# Changing a nanobody against Pcc1

The target is the transcription factor Pcc1 from Mortierellaceae, possibly a single domain of it.

Target sequence: MAAATTATTTSALSERLTLQIPFPSARLAKIAADVLDVDKDLKPEVSQRLISTQDNILTLDFQTTTLKLLRTVVNSSMEMIQMVVNTMGTFDTEAEA

Starting nanobody, numbered sequentially along the chain: QVQLQESGGGLVQAGGSLRLSCAVSGIIFSLNAMYWYRQAPGKQRELVAIINKGGFAAYADSAKGRFTISRDNTKNTVYLQMDNLKPEDTAVYYCNAMSGDPDYWGQGTQVTVSS

The two are predicted to dock like this:
């Protein structure tokens, strides 16, 4: 049982930022999380995005190796979230009716 | 091409507050996400806060709870309200825009927090 994961990999993802978005309901936050999960990291060794929800709050935690990459992945996610929020506000109202 | 003018820095005692401003021209401001970065002596530049065109904000862990990014689309200006300042916040602060050159940096505005 090789539990000796050489802790040599922890320093690579040194750039971090958290985005928190309140939704009108926990259901809508979960739907947004599911939609955003389609946009997965292609190179986890240089970029990670962790998606979670707590009640009506969607949280995205970003970690990257460089500031330039952090800027890119955060901006891409914020643009997608804005689009999801605008779309959900319209369709969810109709769906509840 | 984007033009950025940072201002509002200065010397402040720990626990104090400052409000930074960044006037933006050369782009359609209301359609752009805006960023605040900082660089302390001997350290790499880091992202402090972002606000998208819709007004959603995100913060680095070091700024969360103390800093507030905001924007005024009628003045083409983004702000960073910094409260409860600590000596660790001492840095040159820079703004940038989504559609701007990511490698372009203005002179920034110096923030110095004394203990």
């Amino acid at each position: 049982m090789a539990a000796a994961t050489t802790a040599t990999t922890t320093s690579a993802l040194s750039e971090r930022l958290t985005l928190q978005i309140p939704f009108p309901s926990a259901r809508l936050a979960k739907i947004a999380a599911d939609v955003l999960d389609v946009d997965k990291d292609l190179k986890p060794e240089v970029s990670q995005r962790l998606i979670s929800t707590q009640d009506n709050i969607l949280t995205l935690d970003f970690q990257t190796t460089t500031l330039k990459l952090l800027r890119t992945v955060v901006n891409s996610s914020m643009e997608m979230i804005q689009m999801v929020v605008n779309t959900m506000g319209t369709f969810d109202t109709e769906a509840e009716a | 091409q984007v033009q950025l003018q940072e201002s509002g820095g200065g010397l402040v005692q720990a626990g104090g507050s400052l409000r930074l401003s960044c006037a933006v021209s050369g782009i359609i401001f209301s359609l752009n996400a805006m960023y605040w970065y900082r660089q302390a002596p001997g350290k790499q530049r880091e992202l402090v806060a972002i606000i998208n065109k819709g007004g959603f904000a995100a913060y680095a862990d070091s700024a969360k709870g103390r800093f507030t990014i905001s924007r005024d689309n009628t003045k083409n200006t983004v702000y960073l309200q910094m409260d409860n300042l600590k000596p660790e916040d001492t840095a040159v602060y820079y703004c940038n825009a989504m559609s701007g050159d990511p490698d372009y940096w203005g002179q920034g505005t110096q923030v110095t927090v004394s203990s």

All structures and outcomes here are computed predictions, and none has been tested in the lab.

1. Phe56Tyr, in the binder's CDR2, is predicted to bind about as tightly as the starting design, our first template. The phenylalanine rests on the target's helical residues Met78 and Ile81. Tyrosine keeps Ile81 and trades Met78 for Ile21, Gln82 and Val85. This mostly hydrophobic patch seems to accept either ring, and the template stays as it is.

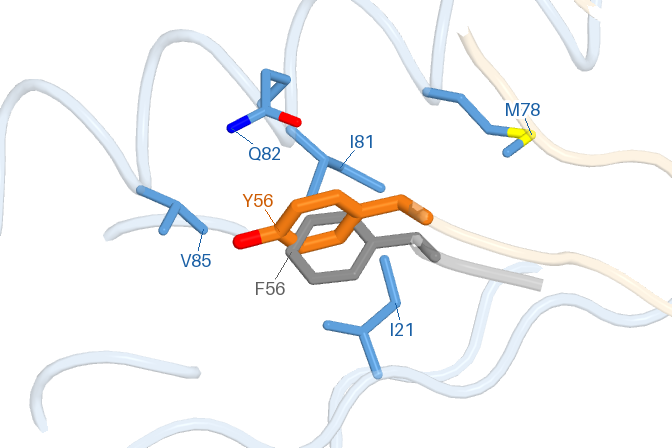
Phe56Tyr beside the target's Ile21, Met78, Ile81, Gln82 and Val85, with the old side chain gray, the new one orange and target residues blue. Here and below, any dashes link polar atoms that lie close in one sampled model; a bond that most other predictions lack is treated as absent in the text.

2. Combining Ile51Phe in CDR2 with Ala97Tyr and Asp103Tyr in CDR3 is a predicted loss for binding. In the template, Ile51 grazes the target's Met78, the backbone of Ala97 hydrogen-bonds to its Arg71, and Asp103 forms a salt bridge with its Lys68. The variant has no reliable binding pose. Added bulk or the missing charge could be responsible, but the changes cannot be judged separately.

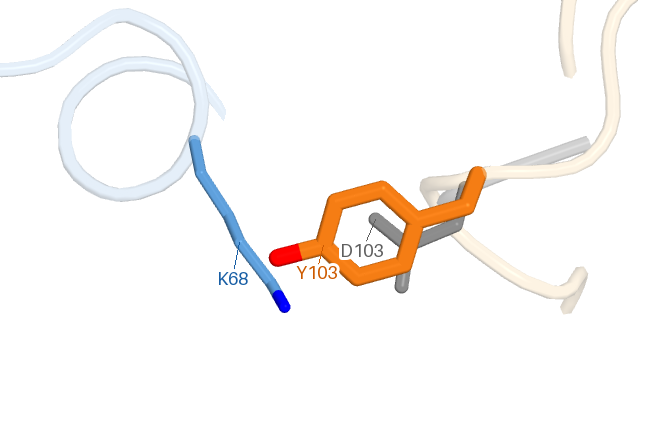
Asp103Tyr overlaid on the template's pose, with the target's Lys68.

3. Asp103Pro on its own seems, in the model, to hurt binding. The variant cannot be placed on the target with confidence. Proline has no charge to pair with the target's Lys68, and it also constrains the backbone, so either effect might unsettle CDR3.

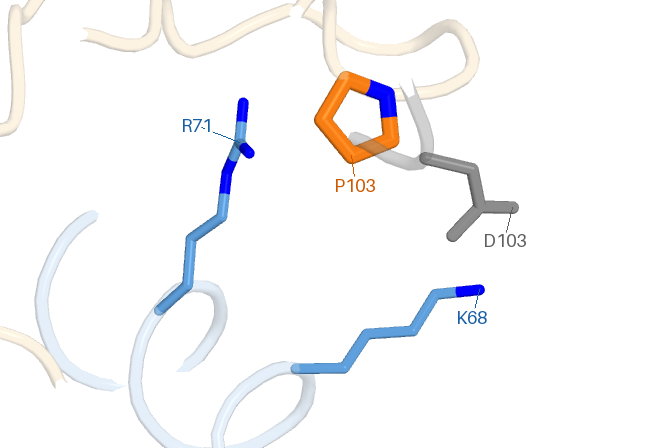
Asp103Pro overlaid on the template's pose, near the target's Lys68 and Arg71.

4. After Asn32Ser in CDR1, predicted affinity holds at about the template's level. Neither small polar side chain makes lasting contact with the target, which probably explains the indifference. The binder's Asn96 gains a hydrogen bond to the target's Arg71 without evident benefit, and the change is not kept.

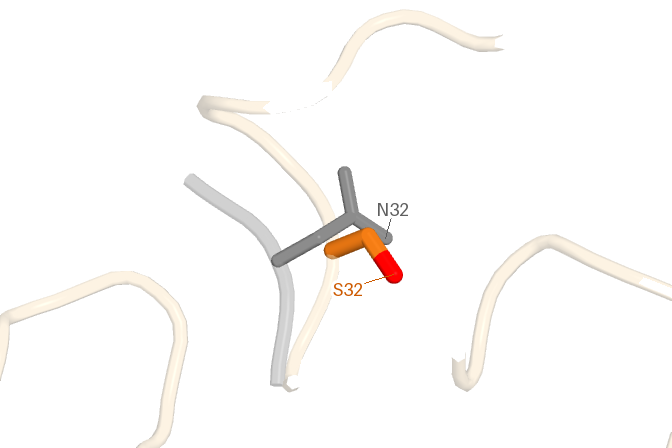
Asn32Ser, with no target residue near enough to draw.

5. Met98Glu, in CDR3, strengthens modelled binding. Methionine lies against the target's Asn75, whereas glutamate hydrogen-bonds to it. Elsewhere, the binder's Lys53 picks up a salt bridge with the target's Glu79. An acid plausibly suits this polar stretch of helix, with the positive Arg71 nearby, better than a greasy side chain does. This variant becomes the template.

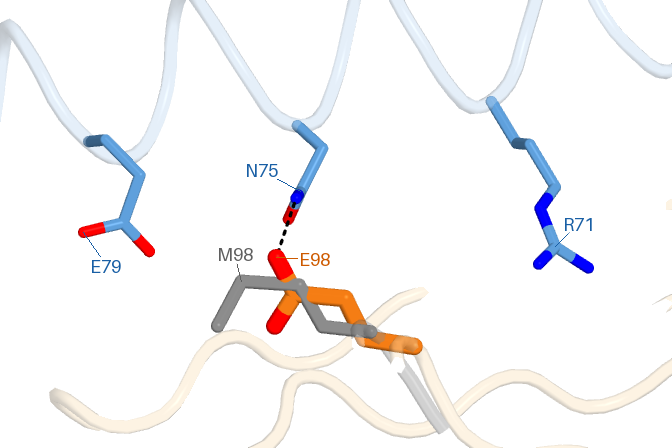
Met98Glu with the target's Arg71, Asn75 and Glu79.

6. Phe56Met is predicted to be roughly neutral for binding. In the current template, the ring covers the target's Ile21, Ile81, Gln82 and Val85, while methionine settles on Met78, Ile81 and Gln82. A flexible hydrophobic chain can apparently stand in for the ring. The salt bridge from the binder's Lys53 to the target's Glu79 also disappears, suggesting that it contributes little. The template keeps Phe56.

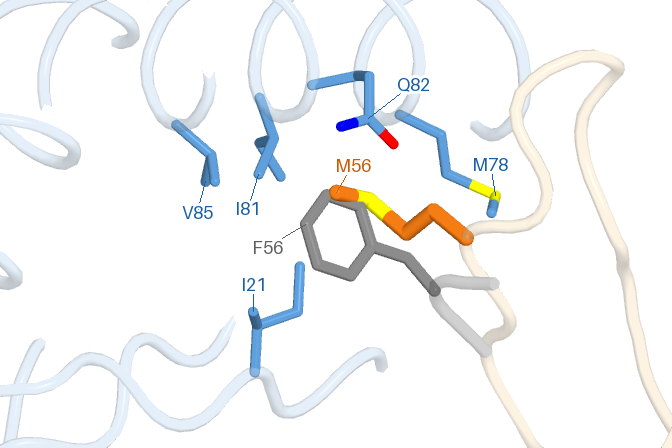
Phe56Met among the target's Ile21, Met78, Ile81, Gln82 and Val85.

7. With Ala58Ile, in CDR2, the predicted grip is far looser than the template's. Alanine's methyl group sits against Leu19 on a strand of the target, and with isoleucine no dependable pose emerges. The likely reason is space: the surface is hydrophobic, but may lie too close to admit a larger, branched side chain.

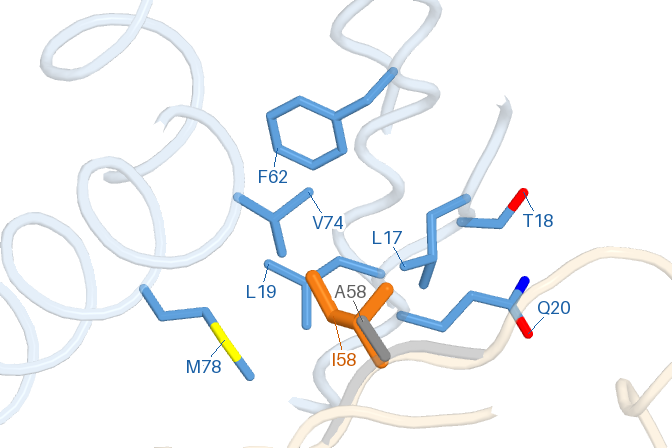
Ala58Ile overlaid on the template's pose, with target residues including Leu17, Leu19, Val74 and Met78.

8. Leu31Lys and Ala33Pro in CDR1, together with Phe56Tyr, add up to a predicted gain for binding. Position 31 has no stable target contact before or after. Pro33 rests against the target's Asn75, which alanine only brushed, and Tyr56 covers the target's Ile21, Ile81 and Gln82, exchanging Val85 for Met78. The binder's Ala58 now also reaches the target's Leu17, and its Glu98 forms a salt bridge with the target's Arg71. Phe56Tyr alone was neutral in the starting design, and no single change can claim the credit here. All three enter the template.

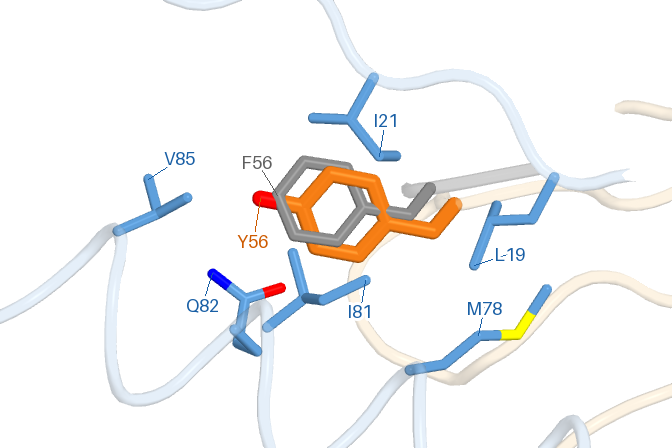
Phe56Tyr with the target's Leu19, Ile21, Met78, Ile81, Gln82 and Val85.

9. Ala58Met seems to hurt modelled binding badly. The template's alanine nestles against the target's Leu17 and Leu19, while the methionine variant finds no convincing pose. Methionine is more flexible than isoleucine and still fares poorly, which points to size, more than branching, as the problem.

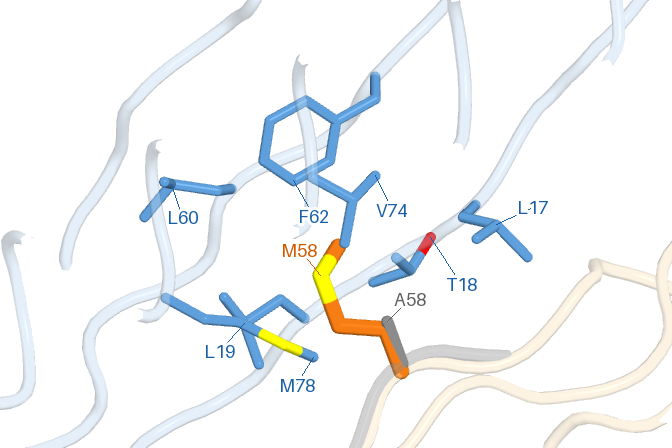
Ala58Met overlaid on the template's pose, with target residues including Leu17, Leu19, Leu60 and Phe62.

10. Following Tyr56Arg and Tyr59Pro in CDR2 and Asn96His in CDR3, predicted affinity falls sharply. In the template, Tyr56 covers the patch around the target's Ile81, Tyr59 makes a backbone-to-backbone hydrogen bond with its Thr18, and Asn96 only skims its Arg71. The variant's pose is too uncertain to read. Arginine brings charge to a largely nonpolar surface, and proline lacks a backbone NH for strand pairing, but these remain suspects only.

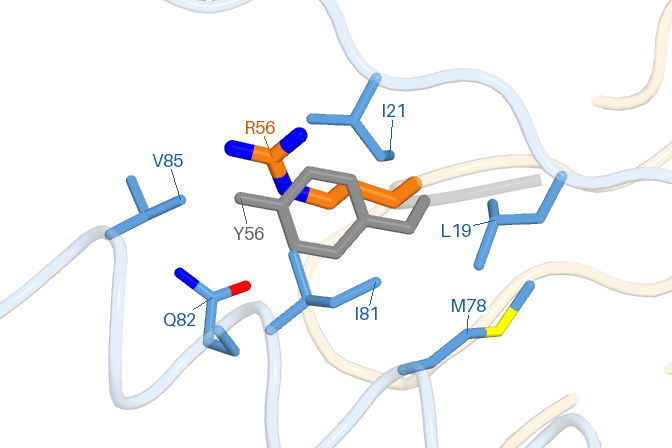
Tyr56Arg overlaid on the template's pose, with the target's Leu19, Ile21, Met78, Ile81, Gln82 and Val85.

11. Pro33Asn leaves computed binding about where it is. Asparagine makes only glancing contact with the target's Asn75, where proline sat snugly. Meanwhile, the binder's Glu98 leans on the target's Arg71, and its Asp103 forms a salt bridge with the same arginine. Either these compensate or the proline contact matters little. Pro33 stays.

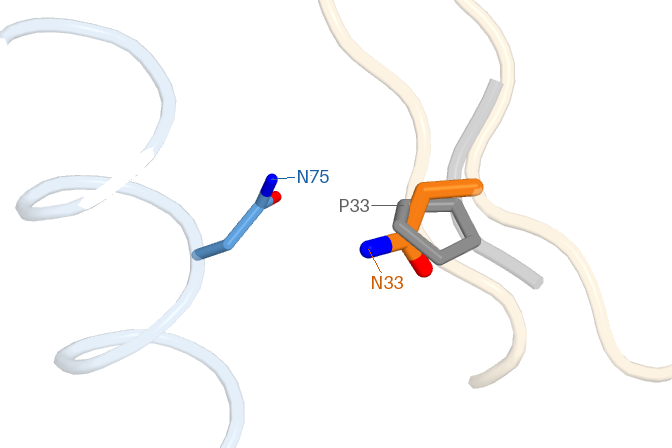
Pro33Asn next to the target's Asn75.

12. Tyr59Ser is expected to be highly detrimental to binding. The backbone hydrogen bond to the target's Thr18 survives. The binder's Lys64 loses its contact with Thr18, while its Tyr56 gains one with the target's Val85. These small shifts do not explain so large a drop. Perhaps the tyrosine ring supports this edge of the nanobody itself.

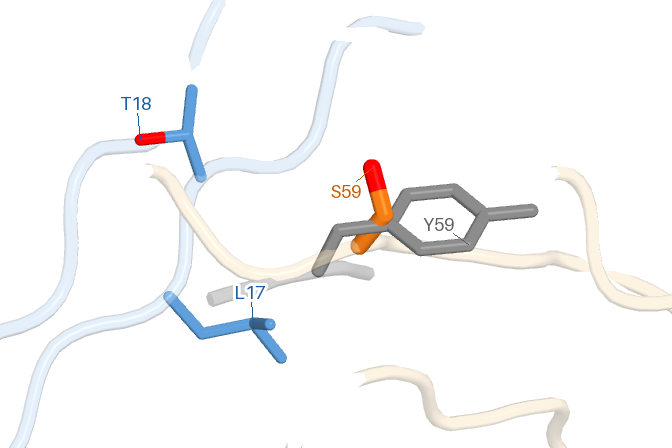
Tyr59Ser beside the target's Leu17 and Thr18.

13. Tyr35Pro in CDR1, with Asn52Asp and Tyr56Arg in CDR2, gives a much looser predicted complex. Tyr35 lies against the target's Arg71 and hydrogen-bonds to its Asn75, whereas proline only grazes Arg71. Asp52 largely gives up asparagine's contact with the target's Met78, and Arg56 retains just Ile81 of the tyrosine's patch. The binder's Ile50 also leaves the target's Leu17. New contacts from the binder's Arg45 and Asp103, to the target's Leu67 and Arg71 respectively, evidently cannot make up for this. Packing thins at every changed position, so the blame cannot be assigned.

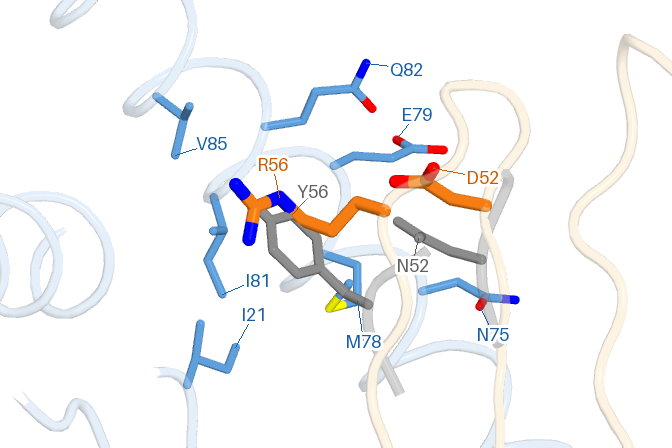
Tyr56Arg and Asn52Asp, with target residues including Ile21, Met78, Glu79 and Ile81.

14. Tyr35Glu, Gly54Ser and Tyr56Val together are a heavy loss for predicted binding. Glu35 forms a salt bridge with the target's Arg71 but lacks tyrosine's packing and its hydrogen bond to Asn75. In CDR2, Ser54 loses glycine's faint contact with the target's Gln82, and the short Val56 reaches the target's Ile21 and Met78 but no longer Ile81 or Gln82. Whichever change matters most, the new salt bridge is not enough to rescue a variant missing both rings.

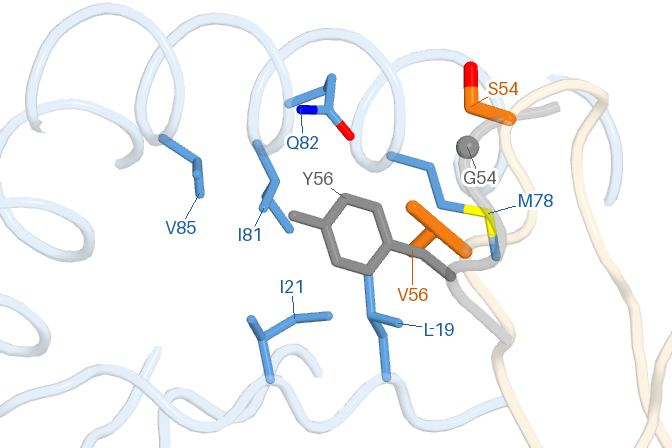
Tyr56Val and Gly54Ser, with target residues including Ile21, Met78, Ile81 and Gln82.

15. Ile50Ala, in CDR2, appears in the model to damage binding severely. Isoleucine spans the target's strand and helix, touching Leu17, Val74 and Met78, while alanine holds none of them. The binder also loses a hydrogen bond from Tyr37 to the target's Arg71 and a salt bridge from Asp61 to the target's Arg16, though Asn52 gains a hydrogen bond to the target's Gln82. The shorter side chain probably leaves a hole in the hydrophobic middle of the interface.

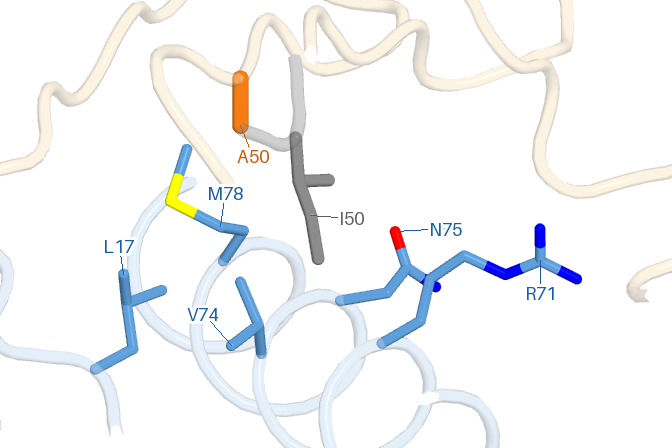
Ile50Ala with the target's Leu17, Arg71, Val74, Asn75 and Met78.

16. With Pro102Val, in CDR3, predicted affinity rises above the template's. Neither residue keeps steady contact with the target, but the neighboring Asp103 gains a salt bridge with the target's Arg71. Removing proline may free the loop to position that acid. The same bridge appeared with Pro33Asn without a net gain, so it may be only part of the explanation. The change is kept.

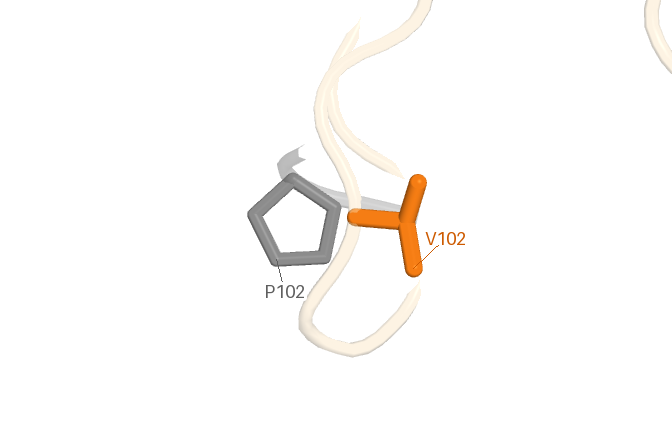
Pro102Val, with no target residue within drawing range.

The best design overall carries Leu31Lys, Ala33Pro, Phe56Tyr, Met98Glu and Pro102Val. It is predicted to bind far better than the starting nanobody, with moderate confidence in the modelled interface.

Final sequence: QVQLQESGGGLVQAGGSLRLSCAVSGIIFSKNPMYWYRQAPGKQRELVAIINKGGYAAYADSAKGRFTISRDNTKNTVYLQMDNLKPEDTAVYYCNAESGDVDYWGQGTQVTVSS

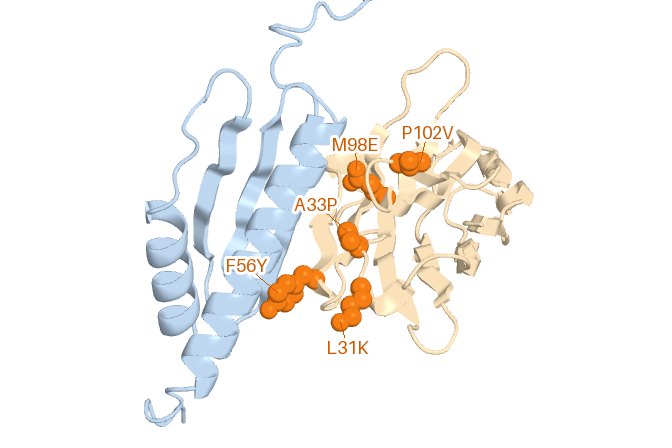
The final complex, with the target pale blue, the binder pale orange and the side chains that differ from the start as orange spheres.

So what does Pcc1 want from a binder? The predictions favor close hydrophobic packing across its strand and helix. Binder position 50 needs enough bulk, as isoleucine provides, to reach the target's Leu17, Val74 and Met78, while position 58 does best staying as small as alanine against Leu17 and Leu19. Position 56 accepts phenylalanine, tyrosine or methionine over the target's Ile81 and its neighbors. Tyr59, whose backbone pairs with the target's Thr18, is worth keeping for its side chain too.

Around the target's Arg71 and Asn75, the predictions favor polar partners: acids at binder positions 98 and 103, helped by valine in place of proline at 102. The final design also retains Tyr35 and Tyr37 as hydrogen-bond partners there. Binder positions 32 and 33 look more forgiving.

The changes to avoid are enlarging position 58, trimming 50 or 59 to a small residue, and replacing Asp103 with proline. Removing Tyr35, or putting arginine or valine at 56, also looks risky, although those changes were only tried in combinations.